The target is a DUF3768 domain-containing protein from uncultured Tateyamaria sp.

Target sequence: MPDKATQIIQDANDRFRRGEPGILGQIVLTLGIAGTLEETGGAPLDVIAIVQAFDTFTEDDGPYGTHEFGSFQFAGEACFWKIDLYDNRLECGSPEATDLSKTTRVLTIMLASEY

Starting nanobody, numbered sequentially along its chain: QVQLVESGGGLVQAGGSLRLSCAVSGRTSNILTLGWFRQAPGKEREFVAGINTSDGSTYVADSAKGRFTISRDNAKNSVYLQMDSLKPEDTALYYCAASLYLILGDYISKRFVNYWGQGTQVTVSS

Folding the sequences together gives this model.
């Protein structure tokens, strides 16, 4: 079983990725993703829905088991998503990753070629 | 290779209005988000308003909702901040900001700002 700190972080990451309220953070899409959406006539929700439904975690997606990274396919393109945990000023890493009140998340969705 | 030049700041009485402009030049085709931040003396730079360049959607900080409106003129490569019902606490140096990221949600984090303008001063007297 993952330890308690890992489980707390994993649960918060999953809740944030799924769009649940109460987790501080934001979603950003890279230029490559924006370009793919324009070319296919899609909307940001199309790629976000795939990331929200993601459930195929492997050791290659993150060494600590916190559900902070994943790879997927979108519109024929290899893509990644990742969650970074910052302090609430978005200047440094979170001072306490298990404390939601001190942590702000950023979910970045990108082409694999942009990583 | 993107330059942002703000204008339109000045001294205004409380309850008044002011319109800030930001001329955007250089390699603008990759800019996905434009916005405004402000910095009051002794405080951190904070988000005010943002606009996505692809669909024109806008978002405004809670402190400015109902009072400030962000807009863009694609033909002039300009972004504007219409500030109404100004209060003394709106006194700050206002910065135009540009991002190469499409930012979803209700604010722009300064971590994702790639280009800043020089700022234009807004002073609201009581």
């Amino acid at each position: 079983m993952p330890d308690k700190a890992t489980q707390i972080i994993q649960d918060a990451n999953d809740r944030f990725r799924r769009g649940e309220p109460g987790i501080l953070g934001q979603i950003v899409l890279t230029l490559g993703i924006a370009g793919t959406l324009e070319e296919t006539g899609g909307a940001p929700l199309d790629v976000i829905a795939i990331v929200q439904a993601f459930d195929t975690f492997t050791e290659d997606d993150g060494p600590y088991g916190t559900h902070e990274f994943g790879s997927f396919q979108f519109a024929g393109e290899a893509c990644f998503w990742k969650i970074d945990l910052y302090d609430n000023r978005l200047e440094c890493g979170s001072p306490e990753a298990t404390d939601l009140s001190k942590t702000t998340r950023v979910l970045t969705i990108m082409l694999a070629s942009e990583y | 290779q993107v330059q942002l030049v703000e204008s339109g700041g000045g001294l205004v009485q409380a309850g008044g209005s002011l319109r800030l402009s930001c001329a955007v030049s250089g390699r603008t085709s990759n800019i996905l988000t434009l916005g405004w931040f402000r910095q009051a003396p002794g405080k951190e730079r904070e988000f005010v308003a943002g606009i996505n360049t692809s669909d024109g959607s806008t978002y405004v900080a809670d402190s400015a909702k109902g009072r400030f409106t962000i807009s863009r003129d694609n033909a002039k490569n300009s972004v504007y901040l219409q500030m109404d019902s100004l209060k003394p606490e709106d006194t700050a140096l206002y910065y135009c900001a540009a991002s190469l990221y499409l930012i979803l949600g209700d604010y722009i984090s300064k971590r994702f700002v790639n280009y800043w303008g020089q700022g234009t001063q807004v002073t609201v007297s009581s």

Every structure and binding effect described here is computed, and none is measured.

Problem: What do K to E at position 110 and F to K at position 112, both in the binder's CDR3 loop, do together?

Solution: Computed binding goes down, so the starting design remains the running best. K110 originally forms a salt bridge with target E91, and F112 rests on target V28 and V106. The candidate cannot be placed reliably. Repulsion between E110 and target E91 is plausible, but neither edit is isolated.

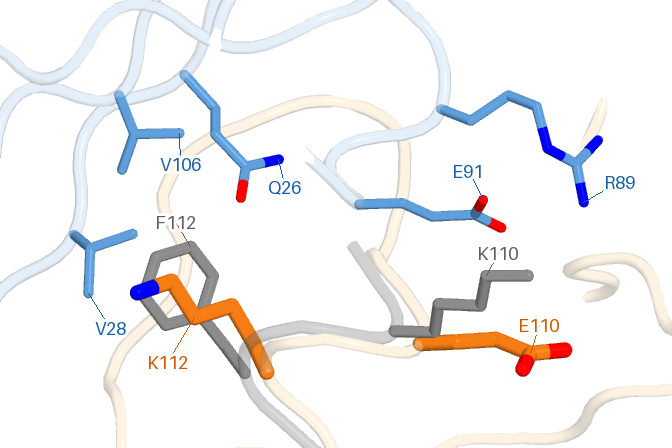
The edits at binder positions 110 and 112 near target E91, V28 and V106, with old side chains gray, new ones orange and target residues blue. In every panel, a dashed line is a polar contact in that particular model; the text follows the consensus of the predictions, so the two can differ.

Problem: How does the binder take L to I at position 32 in CDR1, with Y to F at position 101 and L to Y at position 104 in CDR3?

Solution: The trio is predicted to impair binding severely and is dropped. In the running best, L32 touches target L31 and A34, Y101 meets target V28 and T30, and L104 nestles among target I27, L29, P44 and I48. Tyrosine may be too bulky for that last site, but without a dependable pose this is a guess.

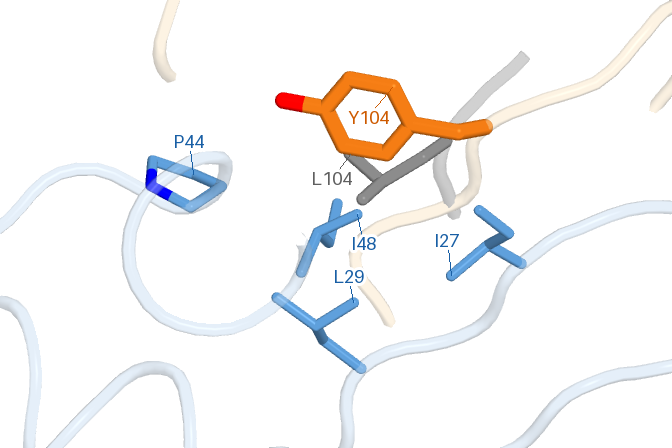
L to Y at position 104, among target I27, L29, P44 and I48.

Problem: What follows from R to Y at position 111 in CDR3?

Solution: The edit is predicted to be deleterious, and R111 stays. Tyrosine keeps the contact with target Y86 and leans on target L90, but loses arginine's hydrogen bonds to the target backbone at L90 and E91. Those carbonyls probably favor a long, flexible donor.

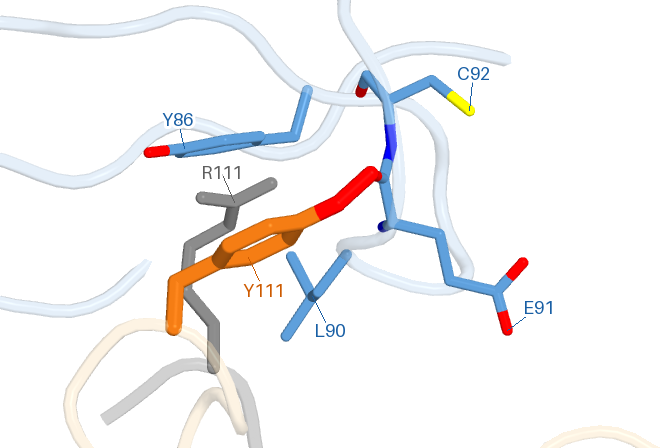
R to Y at position 111, beside target Y86, L90 and E91.

Problem: What about L to M at position 102 with Y to R at position 107, both in CDR3?

Solution: Computed binding goes up, making this candidate the running best. M102 preserves leucine's packing and backbone pairing with target L29. R107 keeps a hydrogen bond from its backbone to target Q26, adds one to the backbone of target N88, and lies against target L90. Binder S109 also gains a bond to that leucine's backbone. The new bonds may explain the gain, though the edits are not tested separately.

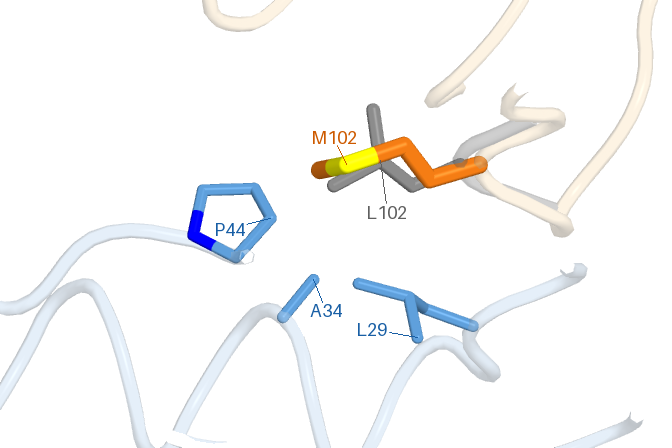
L to M at position 102, near target L29, A34 and P44.

Problem: How do N to W at position 30, R to N at position 107 and S to L at position 109 fare?

Solution: Computed binding falls sharply, and the edits are discarded. Beforehand, N30 in CDR1 touches target L31, while R107 and S109 hold the target loop at N88 and L90. A shorter residue at 107 and a bulkier one at 109 could disrupt that hold, but no trustworthy pose emerges to confirm it.

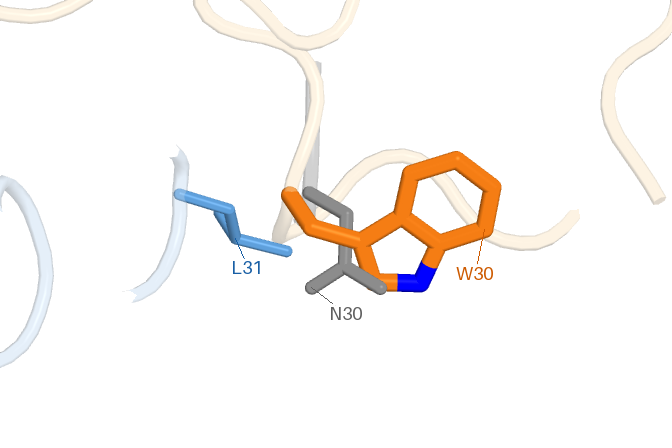
N to W at position 30 near target L31, with the candidate laid onto the earlier design's pose.

Problem: What does S to Y at position 54, in CDR2, do?

Solution: It is predicted to improve binding and joins the running best. Serine has no consistent partner, whereas tyrosine lies against target P44 and hydrogen bonds to the backbone of target G42. The longer side chain seems to span a gap that serine cannot.

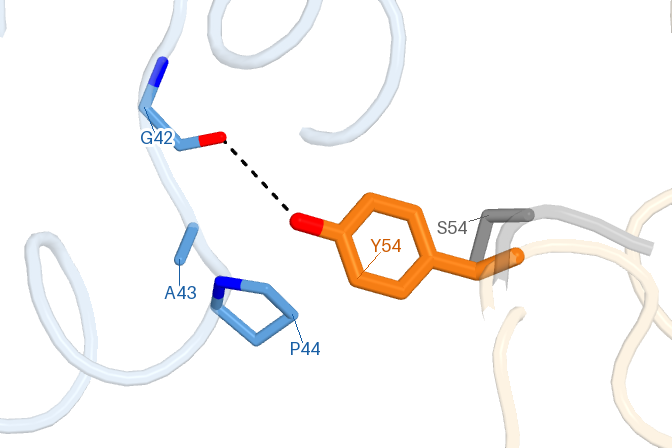
S to Y at position 54, beside target G42, A43 and P44.

Problem: What is the effect of S to A at position 109?

Solution: This edit is predicted to be beneficial and is carried forward. Alanine gives up the hydrogen bond to the backbone of target L90 but still presses against that residue. A small nonpolar group may suit the leucine better than a hydroxyl, which is costly to remove from water.

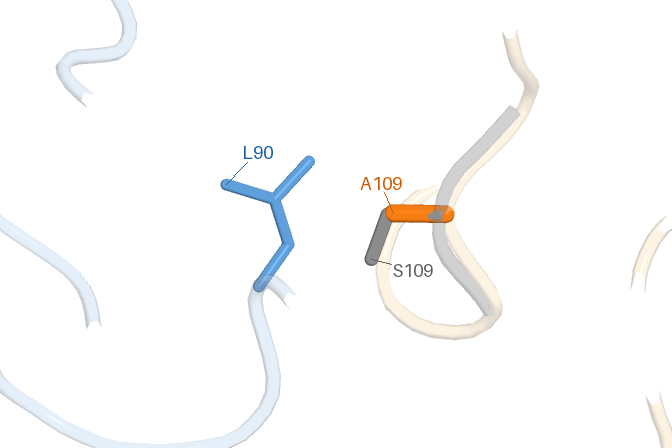
S to A at position 109, next to target L90.

Problem: How does I to Q at position 103, in CDR3, play out?

Solution: Computed binding drops, so I103 stays. Both residues only graze the target strand from Q26 to V28. Elsewhere, binder E44 and Y54 gain contacts, but R107 loses its bond to target N88, and both R107 and A109 come away from target L90. Isoleucine may therefore help shape CDR3.

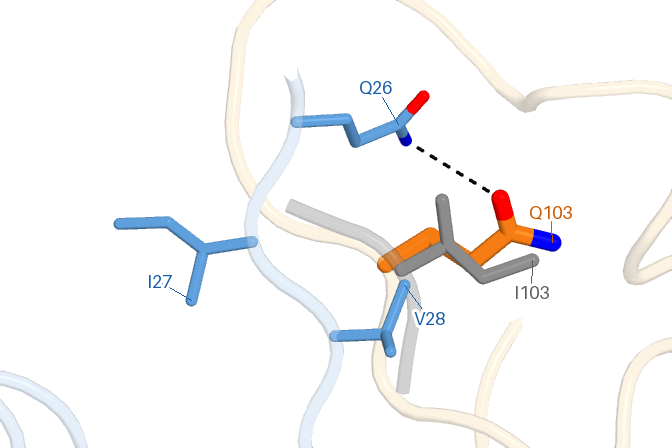
I to Q at position 103, along target Q26, I27 and V28.

Problem: What happens with M to E at position 102 and I to L at position 108?

Solution: The pair is predicted to be strongly deleterious and is set aside. The binder shifts, and E102 loses the backbone pairing and packing with target L29, merely brushing target I27. Binder L104 also leaves target L29, while position 108 has no lasting contact either way. A charge on this hydrophobic patch is the likelier cause, though it is not isolated.

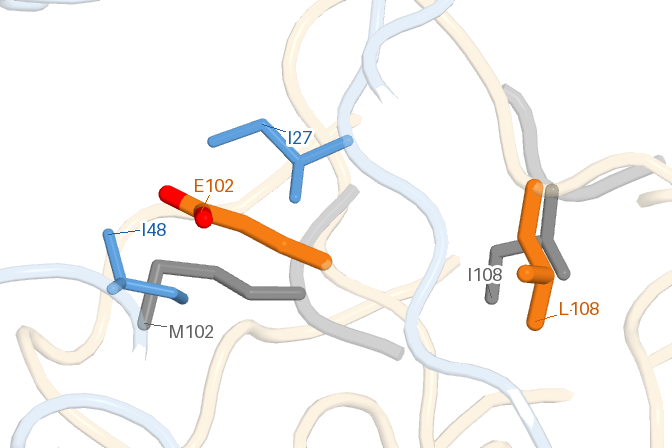
The edits at binder positions 102 and 108 with target I27 and I48, the old binder laid onto the new pose.

Problem: What comes of N to L at position 52, L to H at position 100 and Y to L at position 101?

Solution: Together they are predicted to improve binding, and all enter the running best. Position 52 in CDR2 has no stable target contact before or after. In CDR3, H100 settles against target L31, which leucine only skims, while L101 keeps target T30 but releases target V28. Binder I103 replaces F112 on that valine, M102 reaches target P44, and framework E44 gains a salt bridge with target R89. The loop seems to resettle, and no single edit can take the credit.

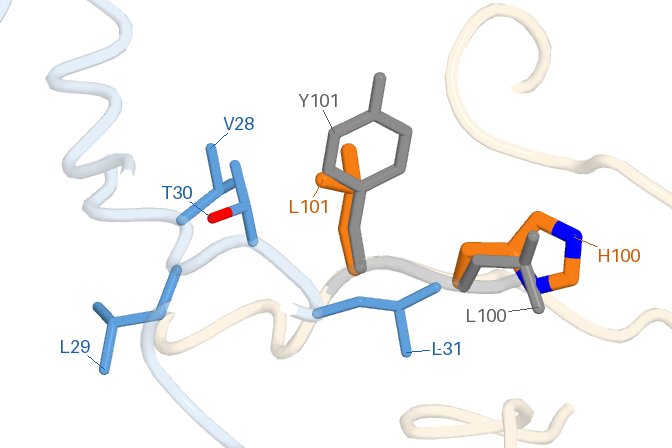
L to H at position 100 and Y to L at position 101, along target V28 to L31.

Problem: Where do L to P at position 32 and R to S at position 107 lead?

Solution: Computed binding goes down, and the running best stands. P32 keeps target L31 but loses target A34. S107 retains the backbone-mediated bond to target Q26, yet appears too short to reach target N88 and L90. Either loss could matter, despite a new contact between Y54 and target A43.

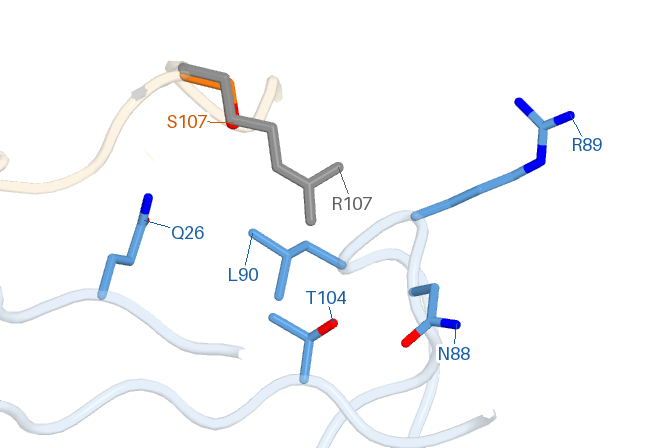
R to S at position 107, near target Q26, N88 and L90.

Problem: How does L to F at position 101 compare?

Solution: It is predicted to be neutral, so L101 stays. Phenylalanine keeps target T30, and both it and binder F112 pick up target V28. The extra packing brings no evident benefit.

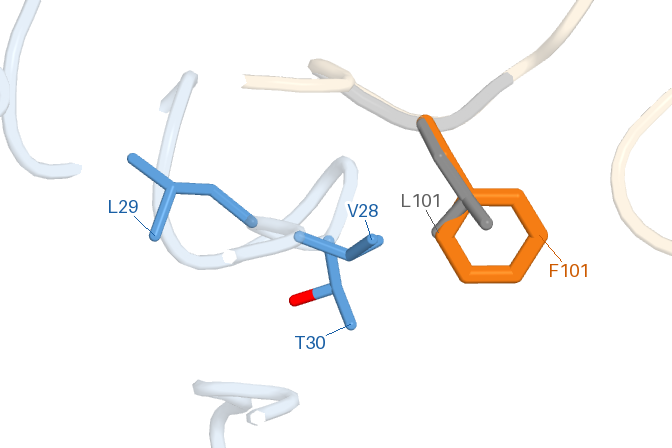
L to F at position 101, beside target V28 and T30.

Problem: What does F to E at position 112 do alone?

Solution: Computed binding is about unchanged, and F112 is retained. Glutamate loses the packing against target V106. The salt bridge from E44 to target R89 also goes, and R111 trades its bond to target E91 for one to target Y86. The ring looks dispensable, which casts more suspicion on position 110 in the first candidate.

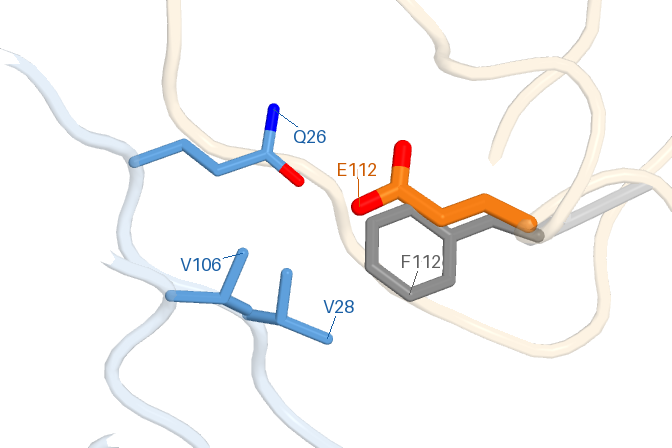
F to E at position 112, near target Q26, V28 and V106.

Problem: And L to K at position 101?

Solution: Predicted binding holds level, and the edit is not kept. Lysine touches target V28 as well as T30, presumably through its hydrocarbon stem. New contacts from R111 to target Y86 and from F112 to target V28 make no clear difference.

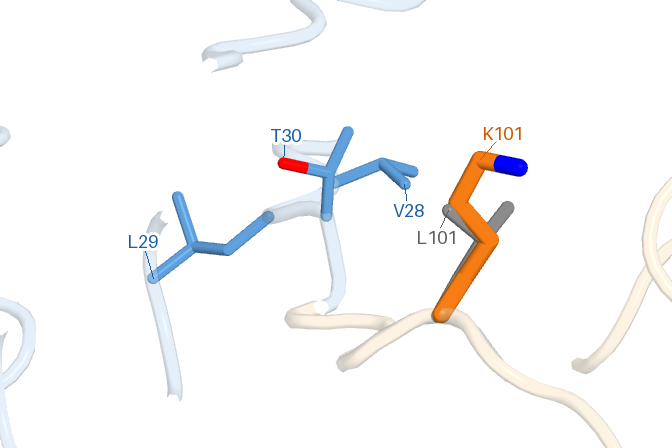
L to K at position 101, beside target V28 and T30.

Problem: How does N to W at position 30 fare by itself?

Solution: The prediction is neutral, and N30 remains. Asparagine sits against target L31, which tryptophan hardly reaches. This suggests that the earlier sharp fall involving W30 owes more to the edits at 107 and 109.

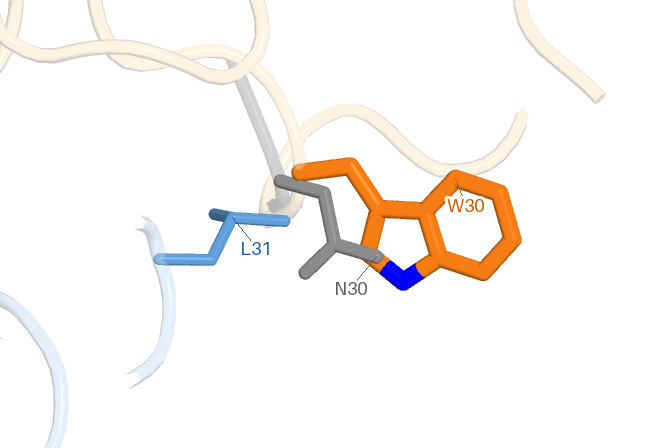
N to W at position 30, next to target L31.

Problem: What results from H to Q at position 100?

Solution: Computed binding hardly moves, leaving H100 in place. Glutamine makes only glancing contact with target L31, so histidine's closer fit appears inessential.

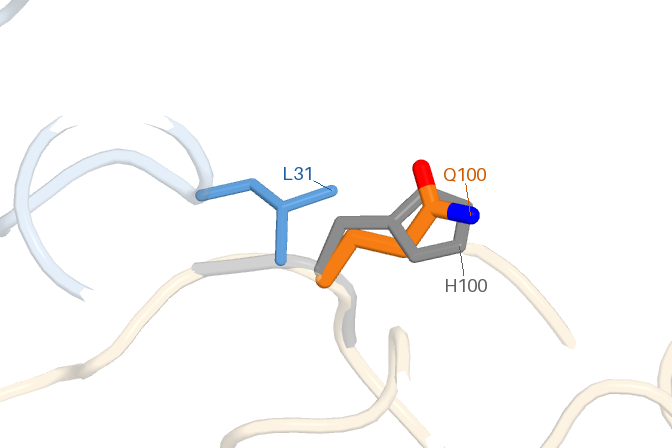
H to Q at position 100, next to target L31.

Problem: What about L to R at position 101 with F to V at position 112?

Solution: This candidate is predicted to be neutral and is not adopted. R101 meets target V28 instead of T30, and V112 loses target V106. Binder I103 leaves target V28, and R111 again swaps target E91 for Y86 as a bonding partner. Both edited positions seem permissive.

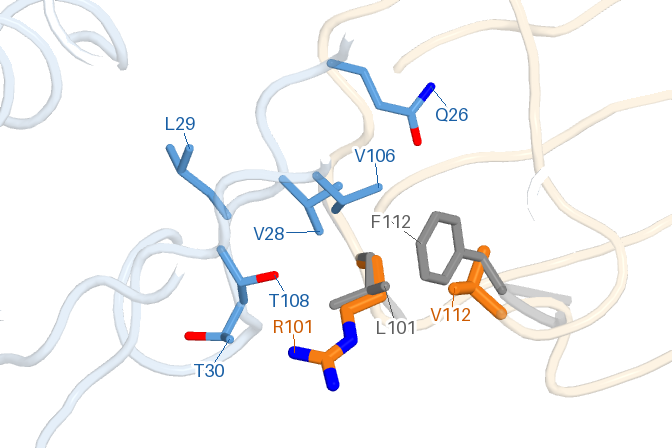
L to R at position 101 and F to V at position 112, near target V28, T30 and V106.

The best design overall carries L52, Y54, H100, L101, M102, R107 and A109. Its predicted binding is far better than that of the starting design, and its interface is modelled with confidence.

Final sequence: QVQLVESGGGLVQAGGSLRLSCAVSGRTSNILTLGWFRQAPGKEREFVAGILTYDGSTYVADSAKGRFTISRDNAKNSVYLQMDSLKPEDTALYYCAASHLMILGDRIAKRFVNYWGQGTQVTVSS

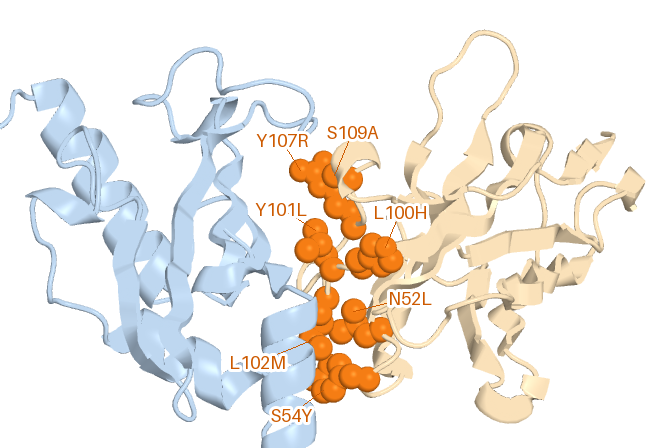
The whole final complex, with the target pale blue, the binder pale orange and side chains that differ from the start as orange spheres.

The predictions favor a CDR3 that pairs its backbone with the target strand at I27 and L29, using hydrophobic residues such as M102, I103 and L104. Against the target loop from N88 to E91, they favor arginines at binder positions 107 and 111 to reach backbone carbonyls, a small nonpolar residue at 109, and probably a positive charge at 110. Tyrosine at 54 extends the interface to target P44.

Binder positions 30, 100, 101 and 112 allow some variety. The edits to avoid are glutamine at 103 and tyrosine at 111 and, on the less certain evidence of combined edits, glutamate at 102 or 110, a bulky ring at 104 and short side chains at 107.